User: The target is chloroplastic thioredoxin-like 4 from rosids.

Target sequence: MSIAQKSCMVQRGRANCLGETELYDENEDLCPVECVTEFKTDDELRKVLDKAKETNTLVVVDFYRPSCGSCKYIEQGFSKLCKQSGDQEAPVIFLKHNVIDEYDEQSEVAERLRIKSVPLFHFYKNGVLLEAFATRDKERIDASIHKYTNSESSSTLD

Starting binder: QDIQAMIRRAGPNMSRREFQEIQREFYRQMGPLERQIQALKANEGNWSAGDARRYAQLKEQEYALEDQLHANRVNFYDQEERLAKEARGEHHHQ

Backbone model:
């Protein structure tokens, strides 16, 4: 009954993964309309970072916990940035990670990365962490996305 | 009011009460910034150069508060983690 579930339903318009029709479609293992991809393990994060490295793709990670009001607030903005990135020349991968595991303990990812407070955003390129900060402002995230997807000044165009 | 003074006064072993008081002060100072930012955004199509500069200054202040709030939370949770490990270490010798 979290706000996150209601947000998923509203953004999909149907929320067929949990909504009024059916909890599980025959071939759906996840909500297909989610732009931001969730990962749970270091192995999954490493695979994404390795693949992004091949194409010099920026990876942005939203570290969150379900009980965090500020996390829920910025999640809408993060999702909006993800959906808008499809219109950009430089691709960006948007991830999220719950820092609390199924045993109500710190996840292995959060332990390795020493994440002590959420929401926290990481920006990776070529496997290197470029920046990390906590914010409730999607404009701050967007500014860093522009910073790391522009290899040179854009002032030369019309 | 002066958050850095509050943090300095609490010292390296900040109590939970002091931590909560400092947290409330961070949010108390963010509120007016957020309201001024929203007021400017409501008229974004009509900004002067002065409005644009003021907006950038407000965002800079907001981000600075966010960074300080985060740093303070990290420090406090590090303290809690260390205390929990000490309690576990004492039971481990049993």
């Amino acid at each position: 009954m979290s706000i996150a579930q209601k947000s998923c339903m509203v953004q999909r318009g149907r929320a067929n993964c949990l909504g009024e029709t059916e909890l599980y479609d025959e071939n759906e293992d996840l909500c297909p309309v989610e732009c931001v991809t969730e990962f749970k393990t270091d192995d999954e994060l490493r695979k994404v970072l390795d693949k992004a490295k091949e194409t010099n793709t920026l990876v942005v990670v939203d570290f969150y916990r379900p009980s965090c009001g500020s996390c829920k607030y910025i999640e809408q903005g993060f999702s909006k940035l993800c959906k808008q990135s499809g219109d950009q020349e430089a691709p960006v991968i948007f991830l999220k990670h719950n820092v609390i595991d199924e045993y109500d303990e710190q996840s292995e990812v959060a332990e390795r990365l020493r994440i002590k407070s959420v929401p926290l955003f990481h920006f990776y390129k070529n496997g290197v962490l470029l920046e990390a900060f906590a914010t409730r402002d999607k404009e701050r995230i967007d500014a860093s996305i522009h910073k790391y997807t522009n290899s040179e000044s854009s002032s030369t165009l019309d | 009011q002066d958050i850095q003074a509050m943090i300095r006064r609490a010292g390296p072993n900040m109590s939970r009460r002091e931590f909560q008081e400092i947290q409330r002060e961070f949010y108390r100072q963010m509120g007016p910034l957020e309201r001024q930012i929203q007021a400017l955004k409501a008229n974004e199509g009509n900004w002067s150069a002065g409005d644009a500069r003021r907006y950038a200054q407000l965002k800079e202040q907001e981000y600075a508060l966010e960074d300080q709030l985060h740093a303070n939370r990290v420090n406090f949770y590090d303290q809690e983690e260390r205390l929990a490990k000490e309690a576990r270490g004492e039971h481990h010798h049993q």

Expert: All structures and binding changes here are computed predictions, not experimental observations.

User: In the first trial, what does changing the binder's glutamate 66 to isoleucine and glutamate 81 to glutamine do to the strength of the complex?

Expert: Weakens it sharply, in the prediction. Both sit on the binder's third helix. Glu66 hydrogen-bonds to the target's Thr135 and Arg136 backbone and forms a salt bridge with its Arg140, while Glu81 pairs with its Lys116. The variant cannot be placed reliably, perhaps because both charges are gone. The starting design remains the template.

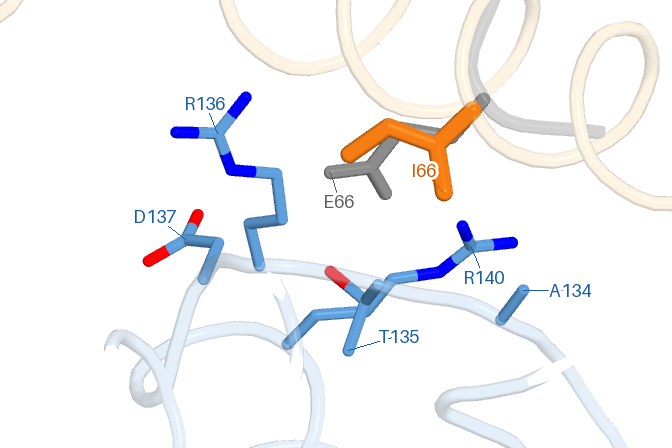
Glutamate 66 to isoleucine, overlaid on the template's pose near Thr135 and Arg140, with the old side chain gray, the new orange and target residues blue. Each close-up shows one of several predicted models, with close polar atoms joined by dashes; only those that persist from model to model count as bonds in the text.

User: What are tyrosine 55 to methionine and glutamate 66 to tyrosine likely to do to binding?

Expert: Likely diminish it greatly. Methionine cannot replace Tyr55's hydrogen bond to the target's Glu139, and tyrosine at 66 offers bulk without charge. No dependable pose emerges, and either edit could be responsible.

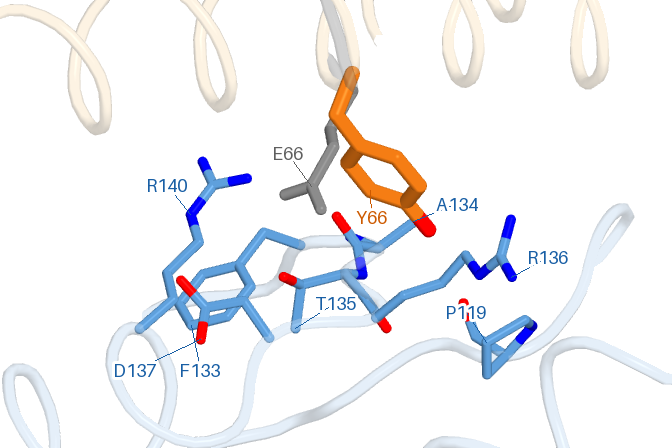
Glutamate 66 to tyrosine, overlaid near the target's Phe133, Thr135 and Arg140.

User: Would glutamate 62 to tyrosine help or hurt the interaction?

Expert: Hurt, and badly, by prediction. Glu62 lies near the target's Asp137, so removing its like charge might seem useful. Yet the variant's placement is uncertain, and the contacts don't explain why.

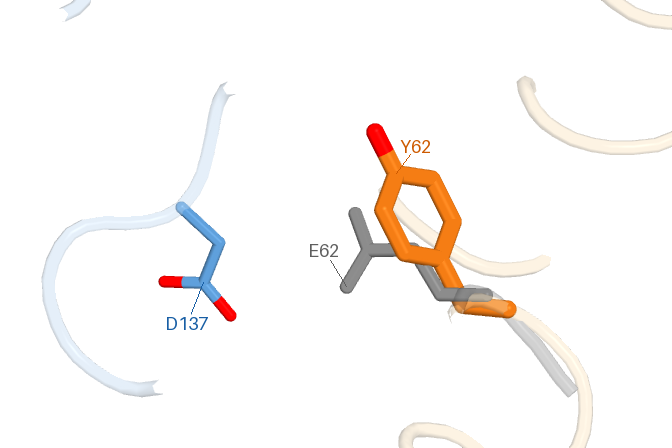
Glutamate 62 to tyrosine, overlaid beside the target's Asp137.

User: Are tyrosine 63 to phenylalanine and glutamate 66 to aspartate edits I'd regret ordering, binding-wise?

Expert: Probably; predicted binding gets much worse. Tyr63 rests against the target's Asp137 and Arg140, hydrogen-bonding to the former and to the latter's backbone. Phenylalanine lacks its hydroxyl, and aspartate has less reach than glutamate. Either could explain why no convincing complex emerges.

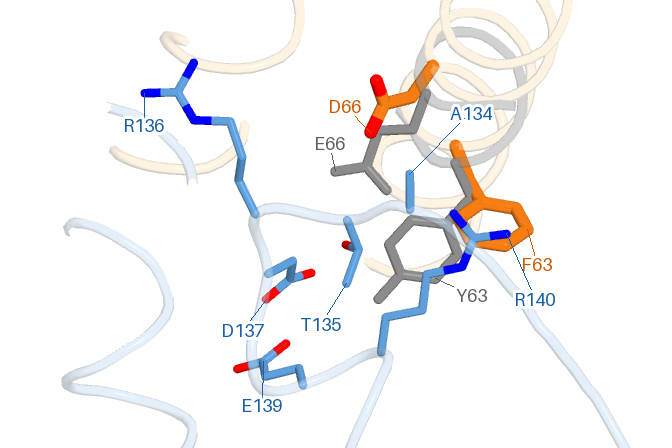
Tyrosine 63 to phenylalanine and glutamate 66 to aspartate, overlaid near the target's Thr135, Asp137 and Arg140.

User: What do tyrosine 55 to phenylalanine and arginine 73 to leucine do to the complex?

Expert: Weaken it greatly, as modelled. Tyr55 hydrogen-bonds to the target's Glu139, and Arg73, further along the third helix, to its Ser117. Neither new side chain can make such bonds, which may be why the pose becomes unreliable.

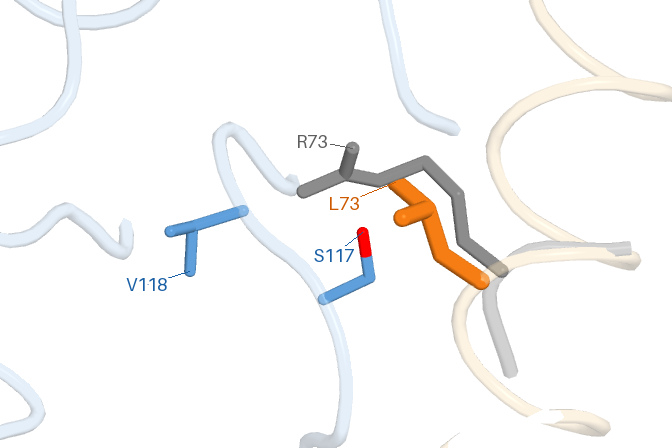
Arginine 73 to leucine, overlaid near the target's Ser117 and Val118.

User: What are tyrosine 63 to phenylalanine and glutamate 66 to serine likely to do?

Expert: Likely reduce binding severely. Position 63 again loses its hydroxyl, and serine, short and neutral, cannot form a salt bridge with the target's Arg140. With both changed and no trustworthy pose, their effects can't be separated.

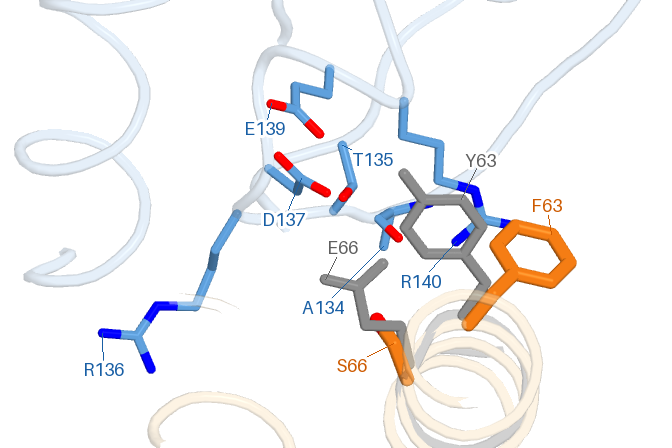
Tyrosine 63 to phenylalanine and glutamate 66 to serine, overlaid near the target's Thr135, Asp137 and Arg140.

User: Would lysine 59 to histidine with glutamate 66 to aspartate help or hurt?

Expert: Hurt a great deal, the prediction says. Lys59, on the third helix, forms salt bridges with the target's Asp137 and Glu139. Histidine is shorter and mostly neutral, and position 66 also loses reach. Either might leave the binder without a clear placement.

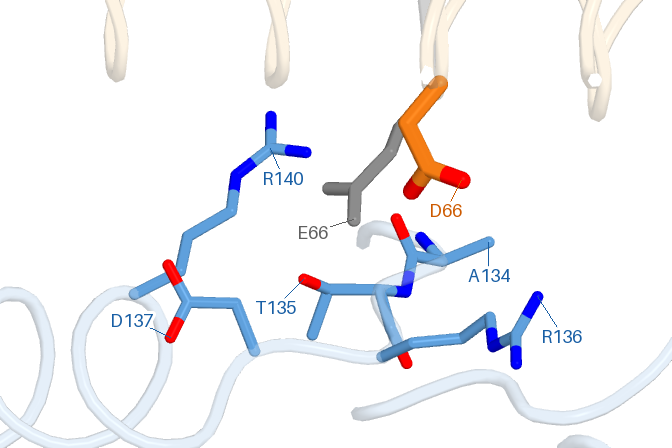
Glutamate 66 to aspartate, overlaid near the target's Thr135, Arg136 and Arg140.

User: Would I regret ordering arginine 73 to lysine?

Expert: Probably; computed binding falls steeply. Lysine keeps the charge, yet the variant has no credible pose. It may not reproduce Arg73's hydrogen bond to the target's Ser117, though that scarcely explains so large a drop.

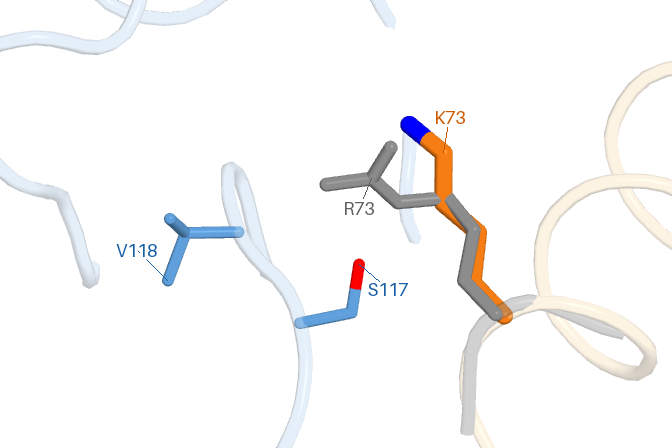
Arginine 73 to lysine, overlaid near the target's Ser117 and Val118.

User: What does lysine 59 to valine do to the strength of the complex?

Expert: Weakens it drastically in the prediction, leaving the pose in doubt. Valine is short and nonpolar. Since this is the only edit, it suggests that the target's Asp137 and Glu139 need lysine's long, positive side chain.

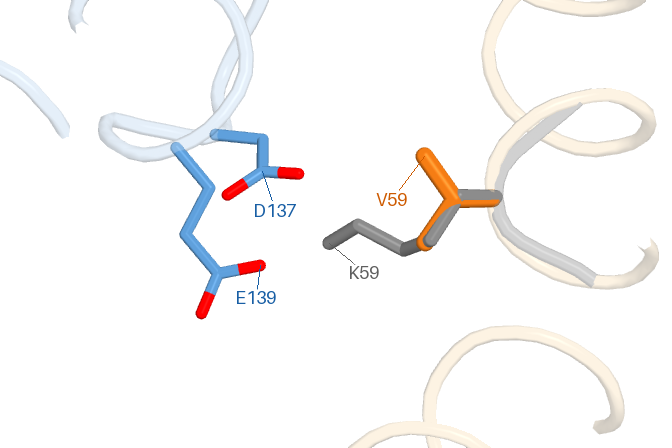
Lysine 59 to valine, overlaid near the target's Asp137 and Glu139.

User: What are tyrosine 27 to asparagine and histidine 70 to tryptophan likely to do to binding?

Expert: Likely diminish it, plainly but less drastically. Tyr27, on the second helix, only grazes the target's Ser70 and Arg136, and asparagine makes no lasting contact. The binder's His70, on the third helix, lies against the target's Ser117 and Ala134. Tryptophan keeps Ala134 but trades Ser117 for Leu120 on a strand. The larger ring may fit less well, though neither edit is isolated.

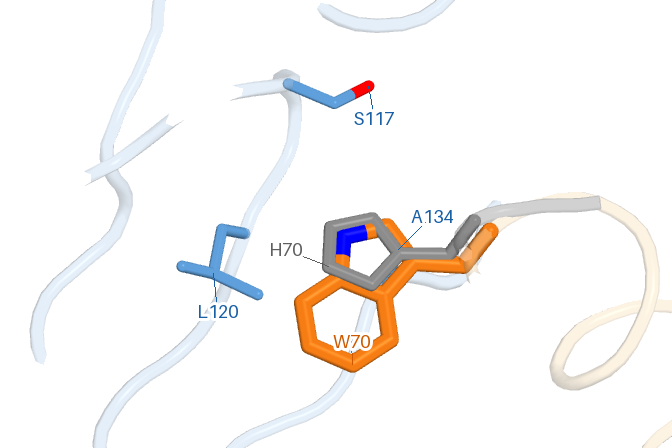
Histidine 70 to tryptophan, with the target's Ser117, Leu120 and Ala134.

User: Would glutamate 66 to lysine help or hurt?

Expert: Hurt heavily, by prediction, and no reliable complex emerges. This lone edit puts a positive charge where glutamate pairs with the target's Arg140, probably turning attraction into repulsion and disturbing the hydrogen bonds to the neighboring target loop.

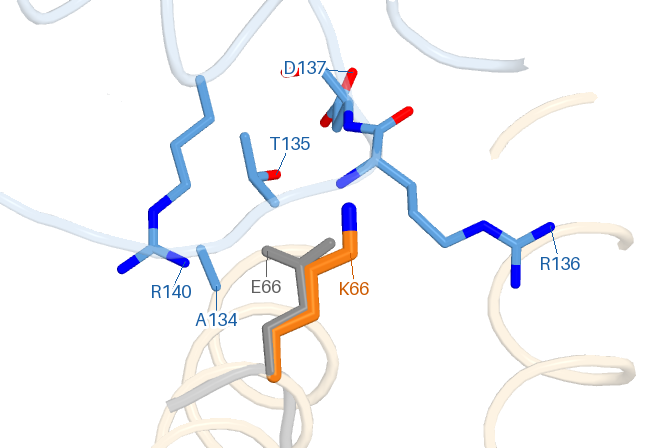
Glutamate 66 to lysine, overlaid near the target's Thr135, Arg136 and Arg140.

User: Would I regret ordering glutamate 62 to tyrosine together with arginine 73 to glutamate?

Expert: No, predicted binding improves, and this becomes the template. Tyr62 removes the like charge near the target's Asp137 and just brushes its Arg136. Glu73 retains the hydrogen bond to its Ser117, so that bond needs no positive charge. Tyr62 alone fares far worse, which points to Glu73 or the combination. An acid may suit the vicinity of the target's Lys116, although no salt bridge from Glu73 appears.

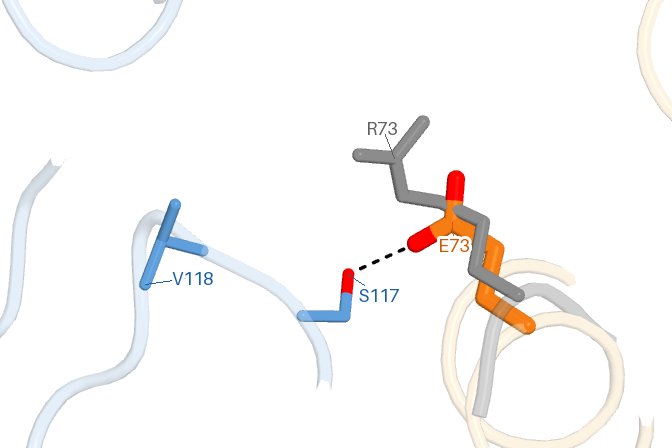
Arginine 73 to glutamate, with the target's Ser117 and Val118.

User: What do proline 32 to alanine and glutamate 80 to glutamine do to the complex?

Expert: Strengthen it, as modelled, and both join the template. Neither position keeps steady contact with the target before or after, so the contacts offer no explanation. Alanine may steady the second helix, but Gln80 on the third could equally be responsible.

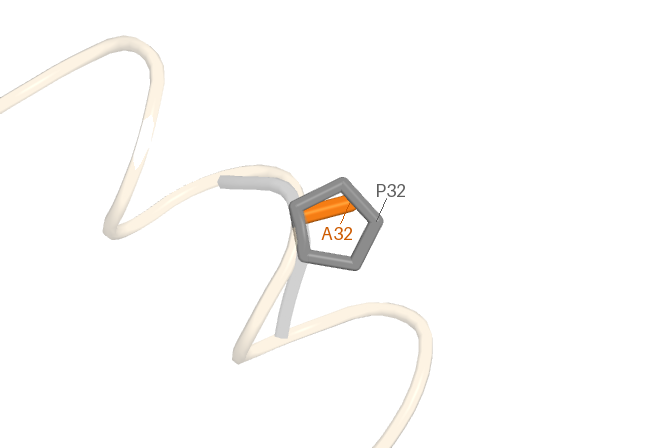
Proline 32 to alanine, with no target residue near enough to draw.

User: What are tyrosine 55 to histidine and aspartate 67 to lysine likely to do?

Expert: Likely cut binding sharply, with no settled pose. Asp67, on the third helix, pairs with the target's Arg140, which would probably repel lysine. Histidine may also fall short of the target's Glu139, Tyr55's partner. The template stays.

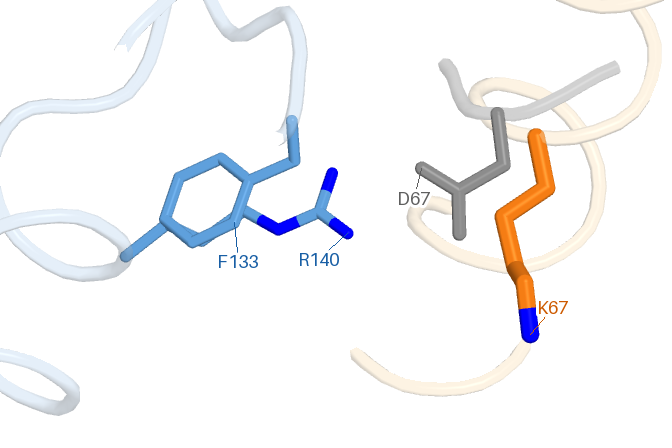
Aspartate 67 to lysine, overlaid near the target's Phe133 and Arg140.

User: Would lysine 41 to glutamate and glutamate 66 to proline help or hurt?

Expert: Hurt severely, in the prediction. Lys41 reaches from the second helix to pair with the target's Glu139, so glutamate there likely repels it. Proline gives up Glu66's polar bonds and may kink the third helix. Either could account for the uncertain placement.

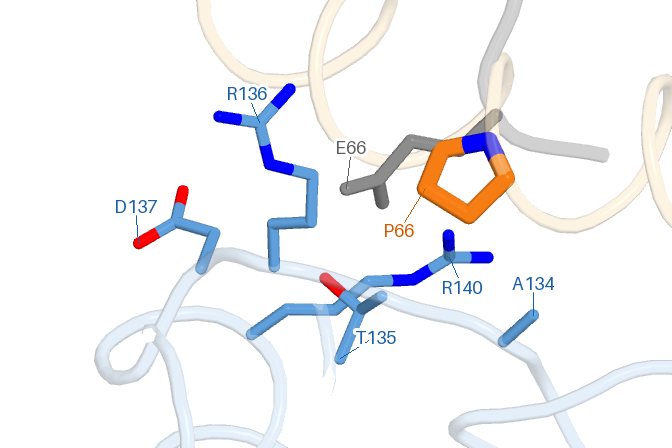
Glutamate 66 to proline, overlaid near the target's Thr135, Arg136 and Arg140.

User: Is lysine 59 to proline something I'd regret ordering?

Expert: Probably; expected binding is far worse, and the pose can't be trusted. Like valine, proline cannot form salt bridges with the target's Asp137 and Glu139, and it may also distort the helix.

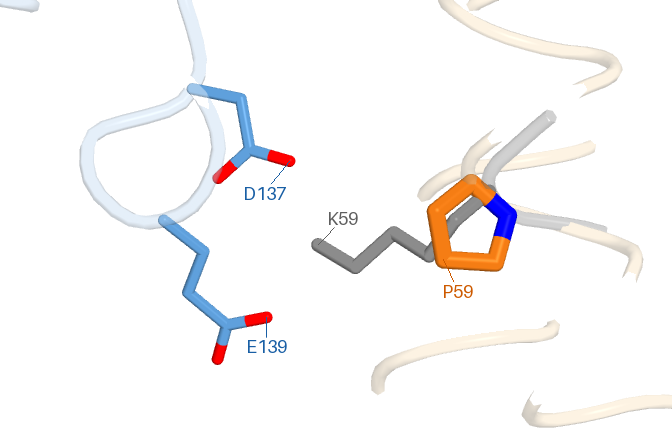
Lysine 59 to proline, overlaid near the target's Asp137 and Glu139.

User: What does tyrosine 27 to alanine do to the strength of the complex?

Expert: Strengthens it, by prediction, so the edit is kept. In this template Tyr27 leans on the target's Arg136, whereas alanine makes no lasting contact. Elsewhere, the binder's Tyr77 takes over from Glu73 in packing against the target's Ser117, though Glu73 keeps its hydrogen bond. Removing the ring may let the binder settle differently. The earlier loss with Asn27 could therefore reflect Trp70, or asparagine's poorer fit in helices.

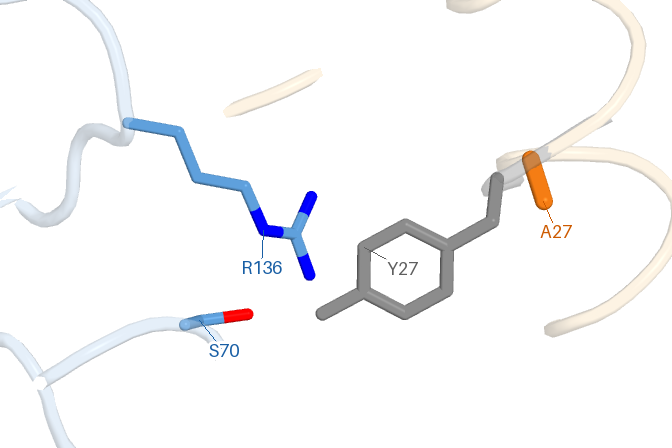
Tyrosine 27 to alanine, with the target's Ser70 and Arg136.

User: Which design is best overall, and what does this target want?

Expert: The best carries Ala27, Ala32, Tyr62, Glu73 and Gln80. It is predicted to bind far better than the start, with a confidently modelled interface.

Final binder: QDIQAMIRRAGPNMSRREFQEIQREFARQMGALERQIQALKANEGNWSAGDARRYAQLKEQYYALEDQLHANEVNFYDQQERLAKEARGEHHHQ

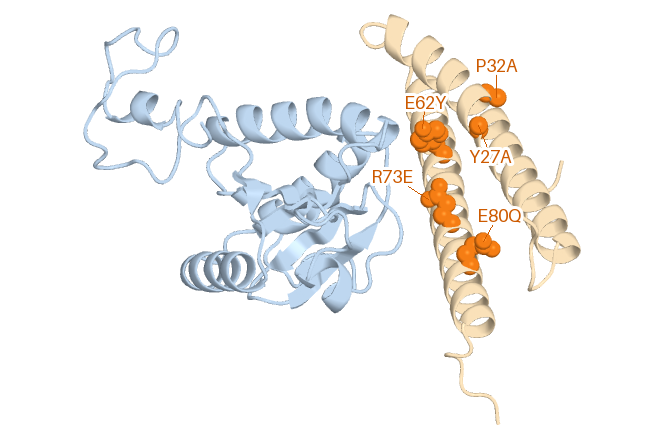
The final complex, with the target pale blue, the binder pale orange and side chains changed from the start as orange spheres.

The predictions favor a long helix with charges complementary to the target's. The binder's Lys59 serves the target's Asp137 and Glu139, with Lys41 and Tyr55's hydroxyl also meeting Glu139. The binder's Tyr63, Glu66 and Asp67 engage the target's Arg140, with Tyr63 also bonding to Asp137 and Glu66 to the Thr135 loop. Single edits support Lys59 and Glu66 most directly; the evidence for the others comes from paired edits.

Further along, the binder's His70 rests against the target's Ser117, Leu120 and Ala134. Its Glu73, favored alongside Tyr62, hydrogen-bonds to Ser117, with Tyr77 packed beside it, while its Val74 and the acidic Asp78 and Glu81 meet the target's Lys116. At binder position 27, small alanine does better than tyrosine.

The predictions argue against replacing Lys59 or Glu66, reversing salt-bridge charges, putting proline in the binding helix, or removing the hydroxyls at 55 and 63. They also disfavor lysine at 73, Tyr62 while Arg73 remains and, less certainly, a bulkier ring at 70.